Nanobody design against a bacterial HxlR-type protein

The target is a bacterial HTH hxlR-type domain-containing protein: MAVFDLLGRKWNMRILWELHKTSLSFRALQQSCDGMSPSVLNTRIKQLTDAKLVISSPEGYKLTALGTSLMETLDPLRDWSAQWKEQLSK

The starting nanobody, numbered sequentially along the chain like the target: QVQLQESGGGLVQAGGSLRLSCAASGTTANILISGWYRQAPGKEREFVAAILRNGVTLYADSVKGRFTISRDNAKNTVYLQMNSLKPEDTAVYYCAVLKFNPATGDADTYWGQGTQVTVSS

Predicted starting complex, target first:
Amino acid sequence: MAVFDLLGRKWNMRILWELHKTSLSFRALQQSCDGMSPSVLNTRIKQLTDAKLVISSPEGYKLTALGTSLMETLDPLRDWSAQWKEQLSK
Amino acid sequence: QVQLQESGGGLVQAGGSLRLSCAASGTTANILISGWYRQAPGKEREFVAAILRNGVTLYADSVKGRFTISRDNAKNTVYLQMNSLKPEDTAVYYCAVLKFNPATGDADTYWGQGTQVTVSS
């Protein structure tokens, strides 16, 4: 599965983003991803696990080393930091 | 929001080279990944190459060593240099970007219209 197909599917990027912050149980992920049904979440977790980006543990779901590397590579907060610096310069 | 315009396609003999360009306009903030897909007649669209925000590049095995993806951030343009072209590279080539929405945490893929590449034997 190509990276665009995986990350462009609704919720996948959101789940990775939340797990990048901390490990979460299934229920905590549902709550962090407001409006997502258990059936949809199950499907998304399977896709991310099959892609070796997410793993389950006693503490809940968390990113693998590969998943963590991907999120650091993408750096989704980069433009937020630039926007923050712009606001401070006003 | 973001609009993508491909150029540089055409007809070339086997062993030749082409350079594709993808110019992005409109709202170009929060692009995480830019890349190329291709689709030959009767086949599914397949991944070719991608460049991540930090400059990391990814290639399909079928094009490694022959194709090079690059980016000019000042022009909001991504390039695909295609060398040692083969008849099996014949396809419509599509530019794509993955754009992050920080308000929702979702990402969406945006596609160009495609440019034809034809490699004659």
């Amino acid at each position: 599965m190509a990276v665009f197909d995986l990350l462009g599917r609704k919720w996948n990027m959101r789940i990775l983003w939340e797990l990048h912050k901390t490990s979460l149980s299934f229920r905590a992920l549902q709550q962090s991803c407001d409006g997502m049904s258990p059936s949809v979440l199950n499907t998304r977790i399977k896709q991310l696990t099959d892609a070796k980006l997410v793993i389950s543990s006693p503490e809940g779901y968390k990113l693998t080393a590969l998943g963590t590397s991907l999120m650091e590579t993408l750096d989704p907060l980069r433009d937020w930091s630039a926007q923050w610096k712009e606001q401070l310069s006003k | 929001q973001v609009q993508l315009q491909e150029s540089g396609g055409g007809l070339v003999q086997a062993g030749g080279s082409l350079r594709l360009s993808c110019a992005a306009s409109g709202t170009t903030a929060n692009i995480l990944i830019s890349g190329w897909y291709r689709q030959a007649p009767g086949k599914e669209r397949e991944f070719v190459a991608a460049i991540l925000r930090n400059g990391v590049t990814l290639y399909a095995d079928s094009v490694k060593g022959r194709f090079t993806i690059s980016r000019d951030n000042a022009k909001n343009t991504v390039y695909l240099q295609m060398n040692s072209l083969k008849p099996e590279d014949t396809a419509v080539y599509y530019c794509a970007v993955l754009k992050f929405n920080p308000a929702t945490g979702d990402a969406d893929t945006y596609w160009g219209q495609g440019t034809q590449v034809t490699v004659s034997s």

All structures and binding outcomes here are computational predictions, and none has been measured.

The first round changes Ala96 to Asp at the base of the binder's CDR3, and the calculation disfavors it. Both side chains lie against target Phe4, so the likely cost is placing a charged carboxylate beside a nonpolar ring. The starting nanobody remains the parent sequence.

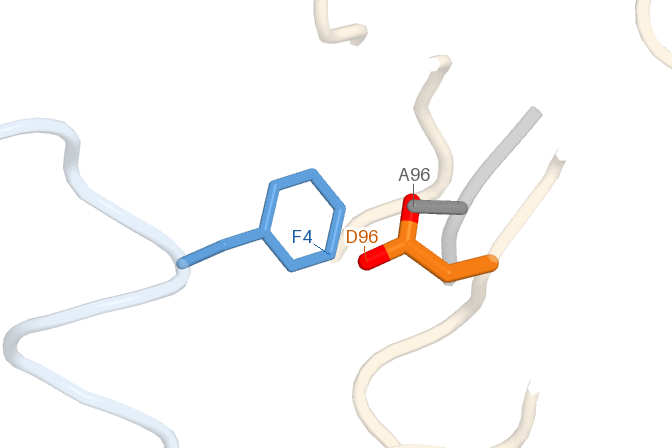
Ala96 to Asp beside target Phe4, with the old side chain in gray, the new one in orange and target residues in blue. Each close-up shows one of several predicted models, with close polar atoms joined by dashes; the text goes by what most predictions agree on, which may be fewer bonds.

Round two changes Asp106 to Ser in CDR3 and is also disfavored, so Asp stays. Aspartate brushes target Lys10, Trp11, Met13 and Arg14, while serine grazes only Met13. The shorter, neutral side chain probably engages this basic patch less well.

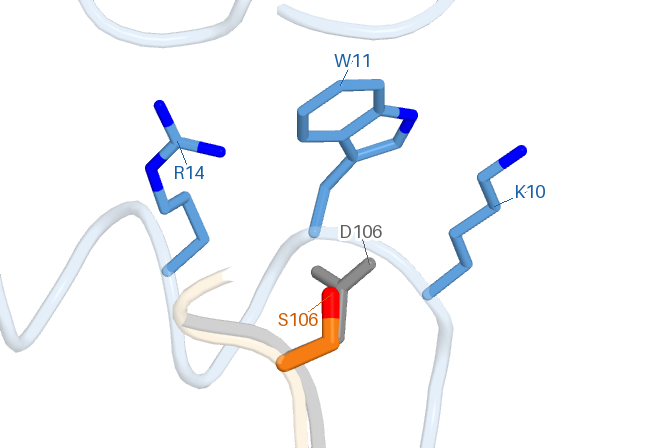
Asp106 to Ser, with target Lys10, Trp11 and Arg14.

In round three, Val56 to Gln in CDR2 makes little difference and is not kept. Valine has no stable contact with the target and glutamine only just reaches its Thr73, suggesting a peripheral position.

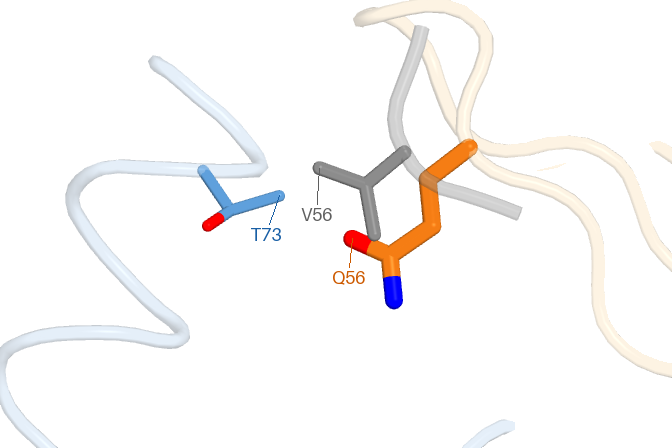
Val56 to Gln, with target Thr73.

Round four pairs Val97 to Ala with Gly105 to Ala in CDR3, and the calculation shows no real preference. Position 97 only skims target Phe4 either way. Ala105 keeps the backbone hydrogen bond to target Arg14 and adds contact with target Trp17, while binder Thr109 gains a hydrogen bond to the Phe4 backbone. These additions bring no clear benefit, and the parent sequence stands.

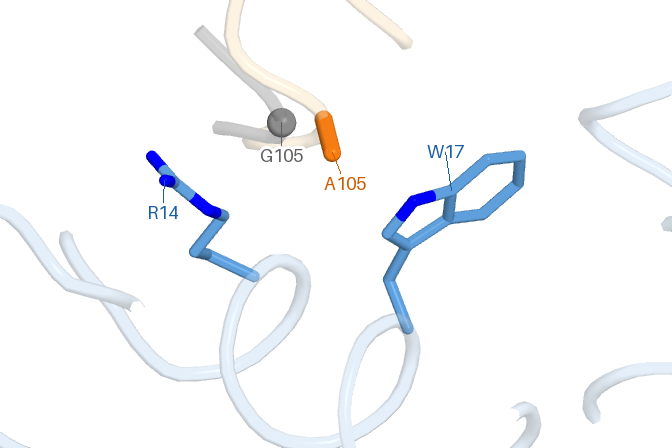
Gly105 to Ala, with target Arg14 and Trp17.

Gly105 to Leu, alone in round five, also comes out about level and is left behind. Leucine preserves the backbone bond and leans on target Arg14, and binder Asp106 settles against target Lys10 and Trp11. There appears to be room at 105, though bulk alone is not rewarded.

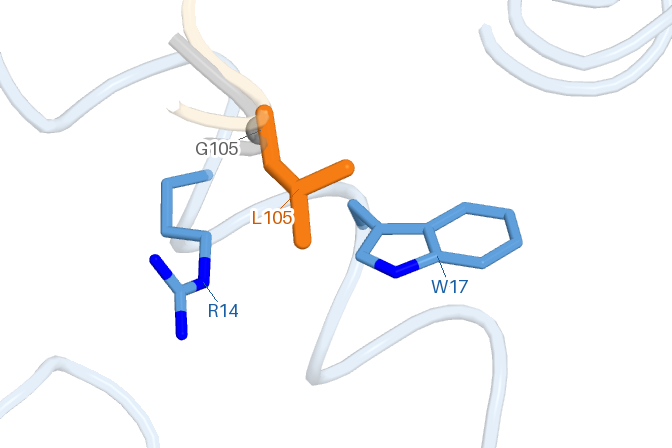
Gly105 to Leu, with target Arg14 and Trp17.

Round six combines Ile33 to Met in CDR1 with Ala107 to Gln in CDR3, and is strongly disfavored and dropped. In the parent sequence, Ile33 sits against target Phe4 and Leu74, and Ala107 against target Met13. The variant cannot be placed reliably on the target. Longer side chains may crowd these nonpolar contacts, but either change could be responsible.

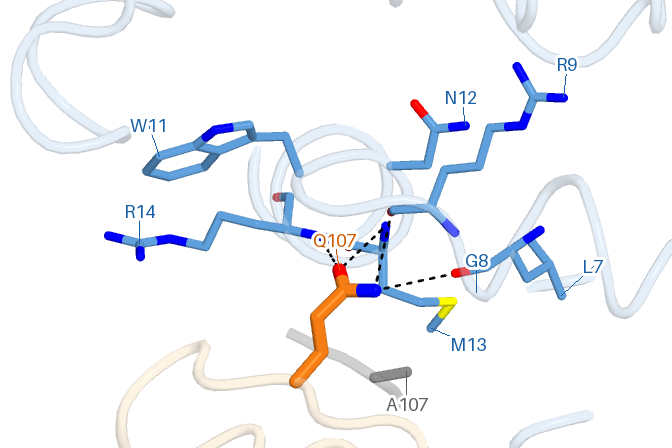
Ala107 to Gln, with target residues including Leu7, Trp11, Met13 and Arg14.

Round seven brings Gly35 to Pro in CDR1, Arg53 to Asn in CDR2 and Pro102 to Val in CDR3, and the calculation favors the set. Pro35 rests on target Phe4, which glycine hardly reached, and Val102 meets target Leu77 where proline had no lasting contact. Arg53 had a hydrogen bond to the backbone of target Asp75 and a salt bridge with Asp79, but lay near the positive charge of target Arg78. Asn53 bonds to the target's Leu74 backbone instead and touches Arg78 without that repulsion.

Binder Asp106 also gains a salt bridge with target Arg14, and binder Trp111 joins the packing around Phe4. Fuller packing and charge relief are both plausible causes, though no change is isolated. All three enter the parent sequence.

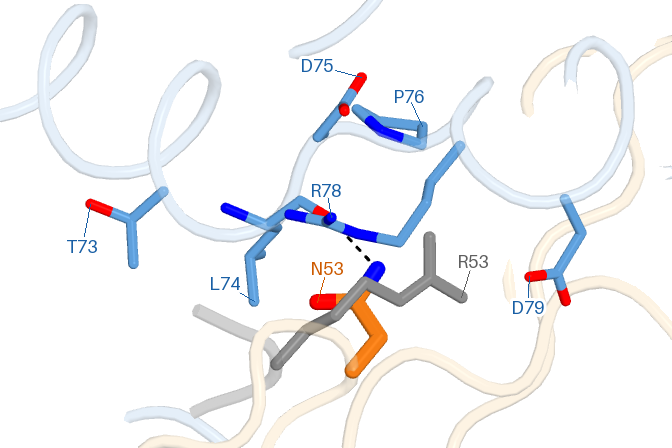
Arg53 to Asn, with the target stretch from Thr73 to Asp79.

Round eight makes Pro35 to Gly, Asn54 to Ser in CDR2 and Thr104 to Asp in CDR3, and is strongly disfavored. Ser54 sits closer to target Thr73 than asparagine did, and Asp104 retains the backbone bond to target Arg14. However, target Phe4 loses packing from binder positions 35 and 111, binder Phe100 leaves target Trp17, and binder Asp106 trades its salt bridge for a bond to the target's Trp11 backbone. This fits a useful role for Pro35 without proving it. Nothing is kept.

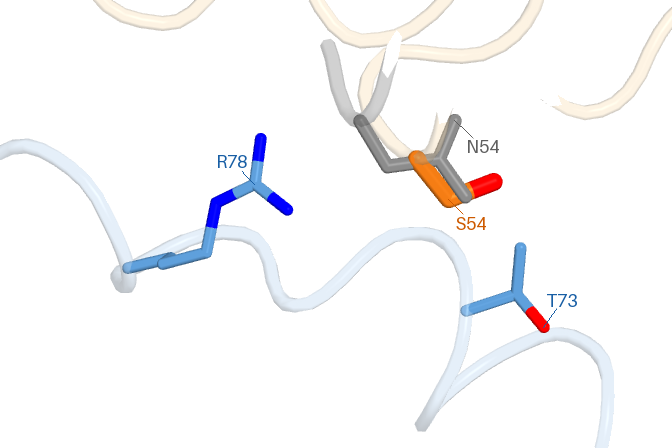
Asn54 to Ser, with target Thr73 and Arg78.

Round nine tries Leu52 to Met in CDR2 with Phe100 to Leu and Asp106 to Ile in CDR3; the calculation disfavors them heavily. No dependable complex emerges, and the parent sequence is retained. There, Leu52 touches target Leu74, Phe100 spans target Met13, Trp17 and Pro76, and Asp106 pairs with target Arg14. Losing the aromatic ring and the charge together may remove too much support.

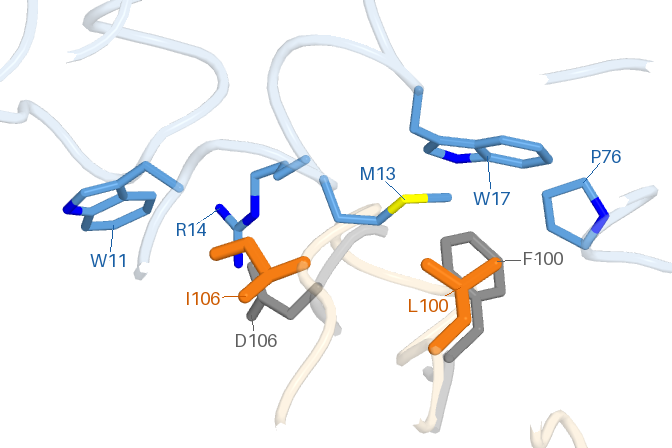
Phe100 to Leu and Asp106 to Ile, overlaid on the parent's pose, with target Trp11, Met13, Arg14, Trp17 and Pro76.

Leu32 to Ile in CDR1 and Leu98 to Phe in CDR3 make up round ten, which is disfavored by a wide margin and discarded. Leu32 had contacted target Pro76, and Leu98 target Phe4 and Leu7. The variant's placement is uncertain. Both changes remain hydrophobic, so shape is the likely problem at one or both sites.

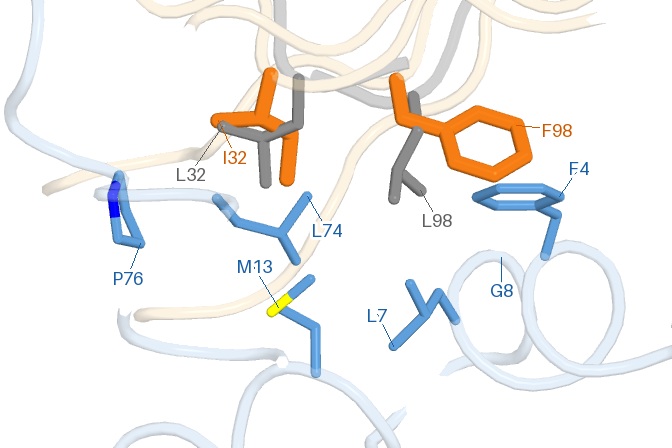
Leu98 to Phe and Leu32 to Ile, with target residues including Phe4, Leu7 and Pro76.

Round eleven changes Ala29 to Ser in CDR1 and Thr109 to Val in CDR3, and is favored. Position 29 stays marginal, still grazing target Asp79 but no longer Gln83. Valine replaces threonine's hydroxyl with a methyl, keeping contact with target Phe4 and adding Gly8, which plausibly suits this nonpolar surface. Meanwhile binder Val102 leaves target Leu77, and binder Asp106 exchanges its salt bridge for packing against target Arg14 and a bond to the Trp11 backbone. Both changes are carried forward, their separate shares unknown.

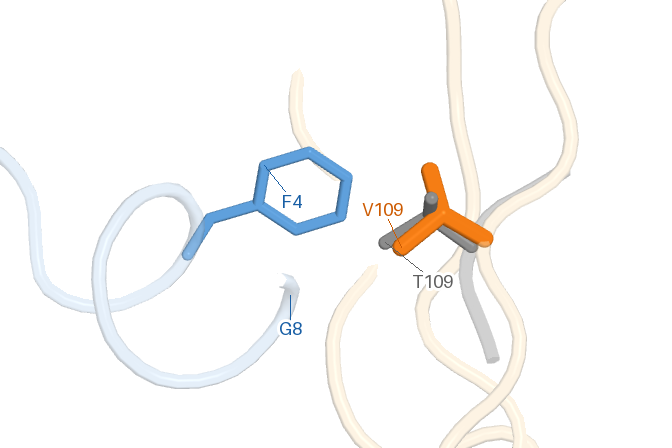
Thr109 to Val, with target Phe4 and Gly8.

In round twelve, the CDR3 changes Leu98 to Phe, Phe100 to Ile and Thr104 to Tyr are strongly disfavored and set aside. The original residues respectively meet the target at Phe4 and Leu7, at the patch around Met13, and at Arg14. With no trustworthy model of the variant, the new contacts are unknown. Phe98 recurs from round ten, which casts suspicion on it without isolating it.

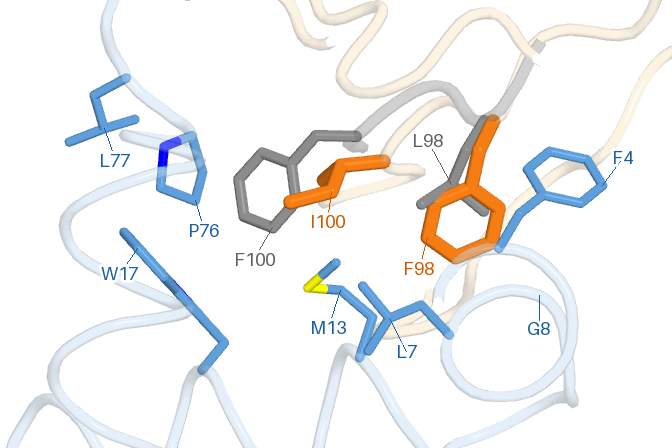
Leu98 to Phe and Phe100 to Ile, overlaid on the parent's pose, with target residues including Phe4, Leu7, Met13, Trp17 and Pro76.

Round thirteen takes Asn30 to Trp in CDR1 and Val109 to Ile, a pair the calculation disfavors. Trp30 gives up a backbone hydrogen bond to target Asp79 to lie against target Trp80 and Gln83, while Ile109 keeps valine's partners. Contacts form with target Met1, but binder Tyr37 loses its hydrogen bond to target Asp5, and binder Phe47 and Leu52 leave target Ala2 and Leu74. The added bulk may shift the wider fit, and neither change is kept.

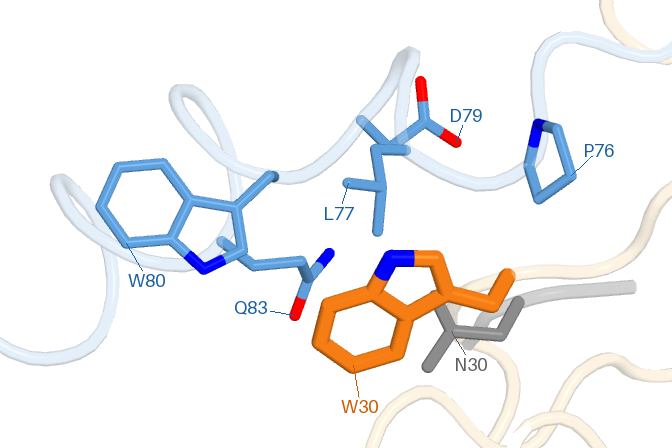
Asn30 to Trp, with target residues including Asp79, Trp80 and Gln83.

Round fourteen, with Asn30 to Gly, Phe100 to Ile and Thr104 to Phe, is heavily disfavored, leaving the parent sequence in place. Asn30 and Thr104 had made backbone bonds to target Asp79 and Arg14, and the variant has no reliable bound arrangement. Loss of the Phe100 ring from target Met13, Trp17 and Pro76 is again a possible cause, though always in company with other changes.

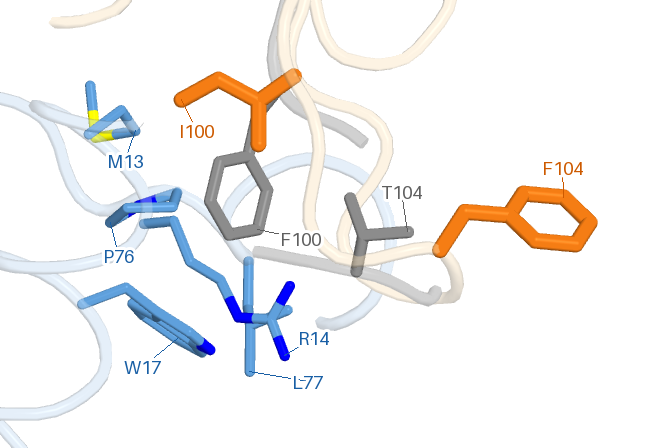
Phe100 to Ile and Thr104 to Phe, overlaid on the parent's pose, with target residues including Met13, Arg14, Trp17 and Pro76.

Ser29 to Phe and Asp106 to Asn, in round fifteen, leave the result essentially unchanged and are not adopted. Phe29 covers target Asp79 more fully than serine. Asn106 hydrogen bonds to target Arg14, replacing aspartate's packing there and its bond to target Trp11. Binder Asn54 and Val102 gain contact with target Thr73 and Leu77, while binder Asn53 and Gly105 lose backbone bonds to target Arg78 and Arg14. The gains and losses may cancel.

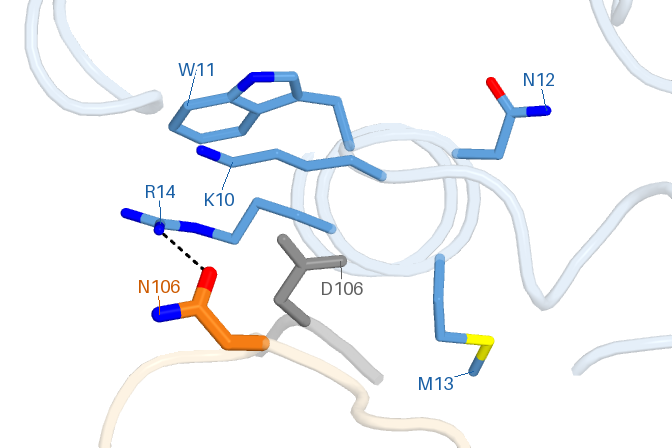
Asp106 to Asn, with the target stretch from Lys10 to Arg14.

Round sixteen changes Gly105 to Lys, which is favored and joins the parent sequence. The backbone bond to target Arg14 persists, and the side chain now lies along both Arg14 and target Trp17. Binder Asp106 also closes on target Lys10 and Trp11, though it did so with Leu105 to no benefit. Alanine at 105 had packed only against Trp17 and leucine only against Arg14, so spanning both may be what counts, despite the nearby like charge. Those changes were made on an earlier parent sequence, which limits the comparison.

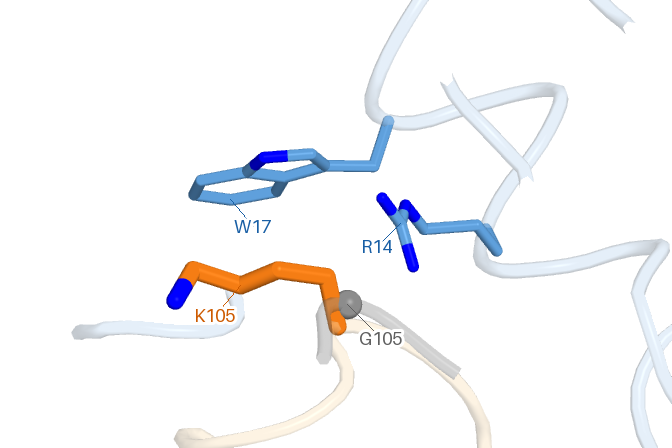
Gly105 to Lys, with target Arg14 and Trp17.

Round seventeen combines Thr104 to Ser, Lys105 to Gly and Val109 to Thr, and the calculation strongly disfavors it. The backbone bonds to target Arg14 survive, but position 105 loses its packing against Arg14 and Trp17, and position 109 loses target Gly8. Binder Tyr37 and Phe47 leave target Asp5 and Ala2 as contacts with target Met1 appear. Backbone bonding alone seems insufficient here, and none of these changes is kept.

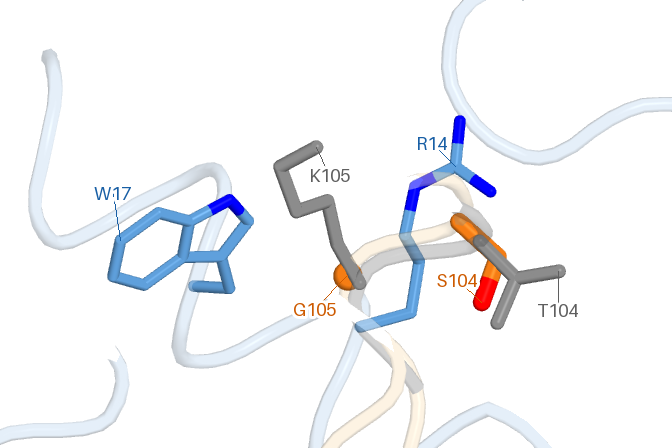
Lys105 to Gly and Thr104 to Ser, with target Arg14 and Trp17.

The best design comes from round sixteen and carries Ala29 to Ser, Gly35 to Pro, Arg53 to Asn, Pro102 to Val, Gly105 to Lys and Thr109 to Val. The calculation favors it greatly over the start and predicts its interface with confidence.

Its sequence is: QVQLQESGGGLVQAGGSLRLSCAASGTTSNILISPWYRQAPGKEREFVAAILNNGVTLYADSVKGRFTISRDNAKNTVYLQMNSLKPEDTAVYYCAVLKFNVATKDADVYWGQGTQVTVSS

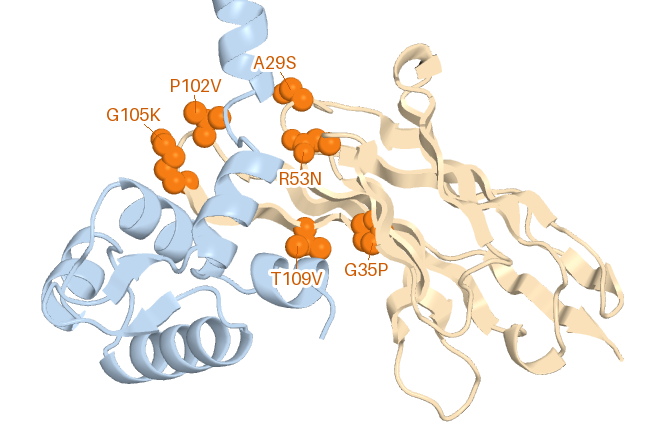
The whole final complex, with the target in pale blue, the binder in pale orange and side chains that differ from the start as orange spheres.

The predictions favor a binder that encloses target Phe4 in largely nonpolar side chains, here Ile33, Pro35, Tyr37, Ala96, Leu98, Val109 and Trp111. Binder Ile33 and Leu52 cover target Leu74, with neutral Asn53 bonding to its backbone beside target Arg78. In CDR3, the favored pattern is aromatic Phe100 across target Met13, Trp17 and Pro76, small Ala107 against Met13, and long Lys105 along target Arg14 and Trp17. Backbone bonds from binder positions 104 and 105 hold Arg14, and Asp106 engages the target from Lys10 to Arg14, with Asn apparently tolerated.

The calculation disfavors Asp at binder position 96 and Ser at 106 as single changes. Combined changes also argue, less specifically, against replacing the ring at 100, enlarging 98, lengthening 33 and 107, or adding bulk at 30 and 109. Extra contact at the rim, from binder positions 29 or 56, shows no clear predicted benefit.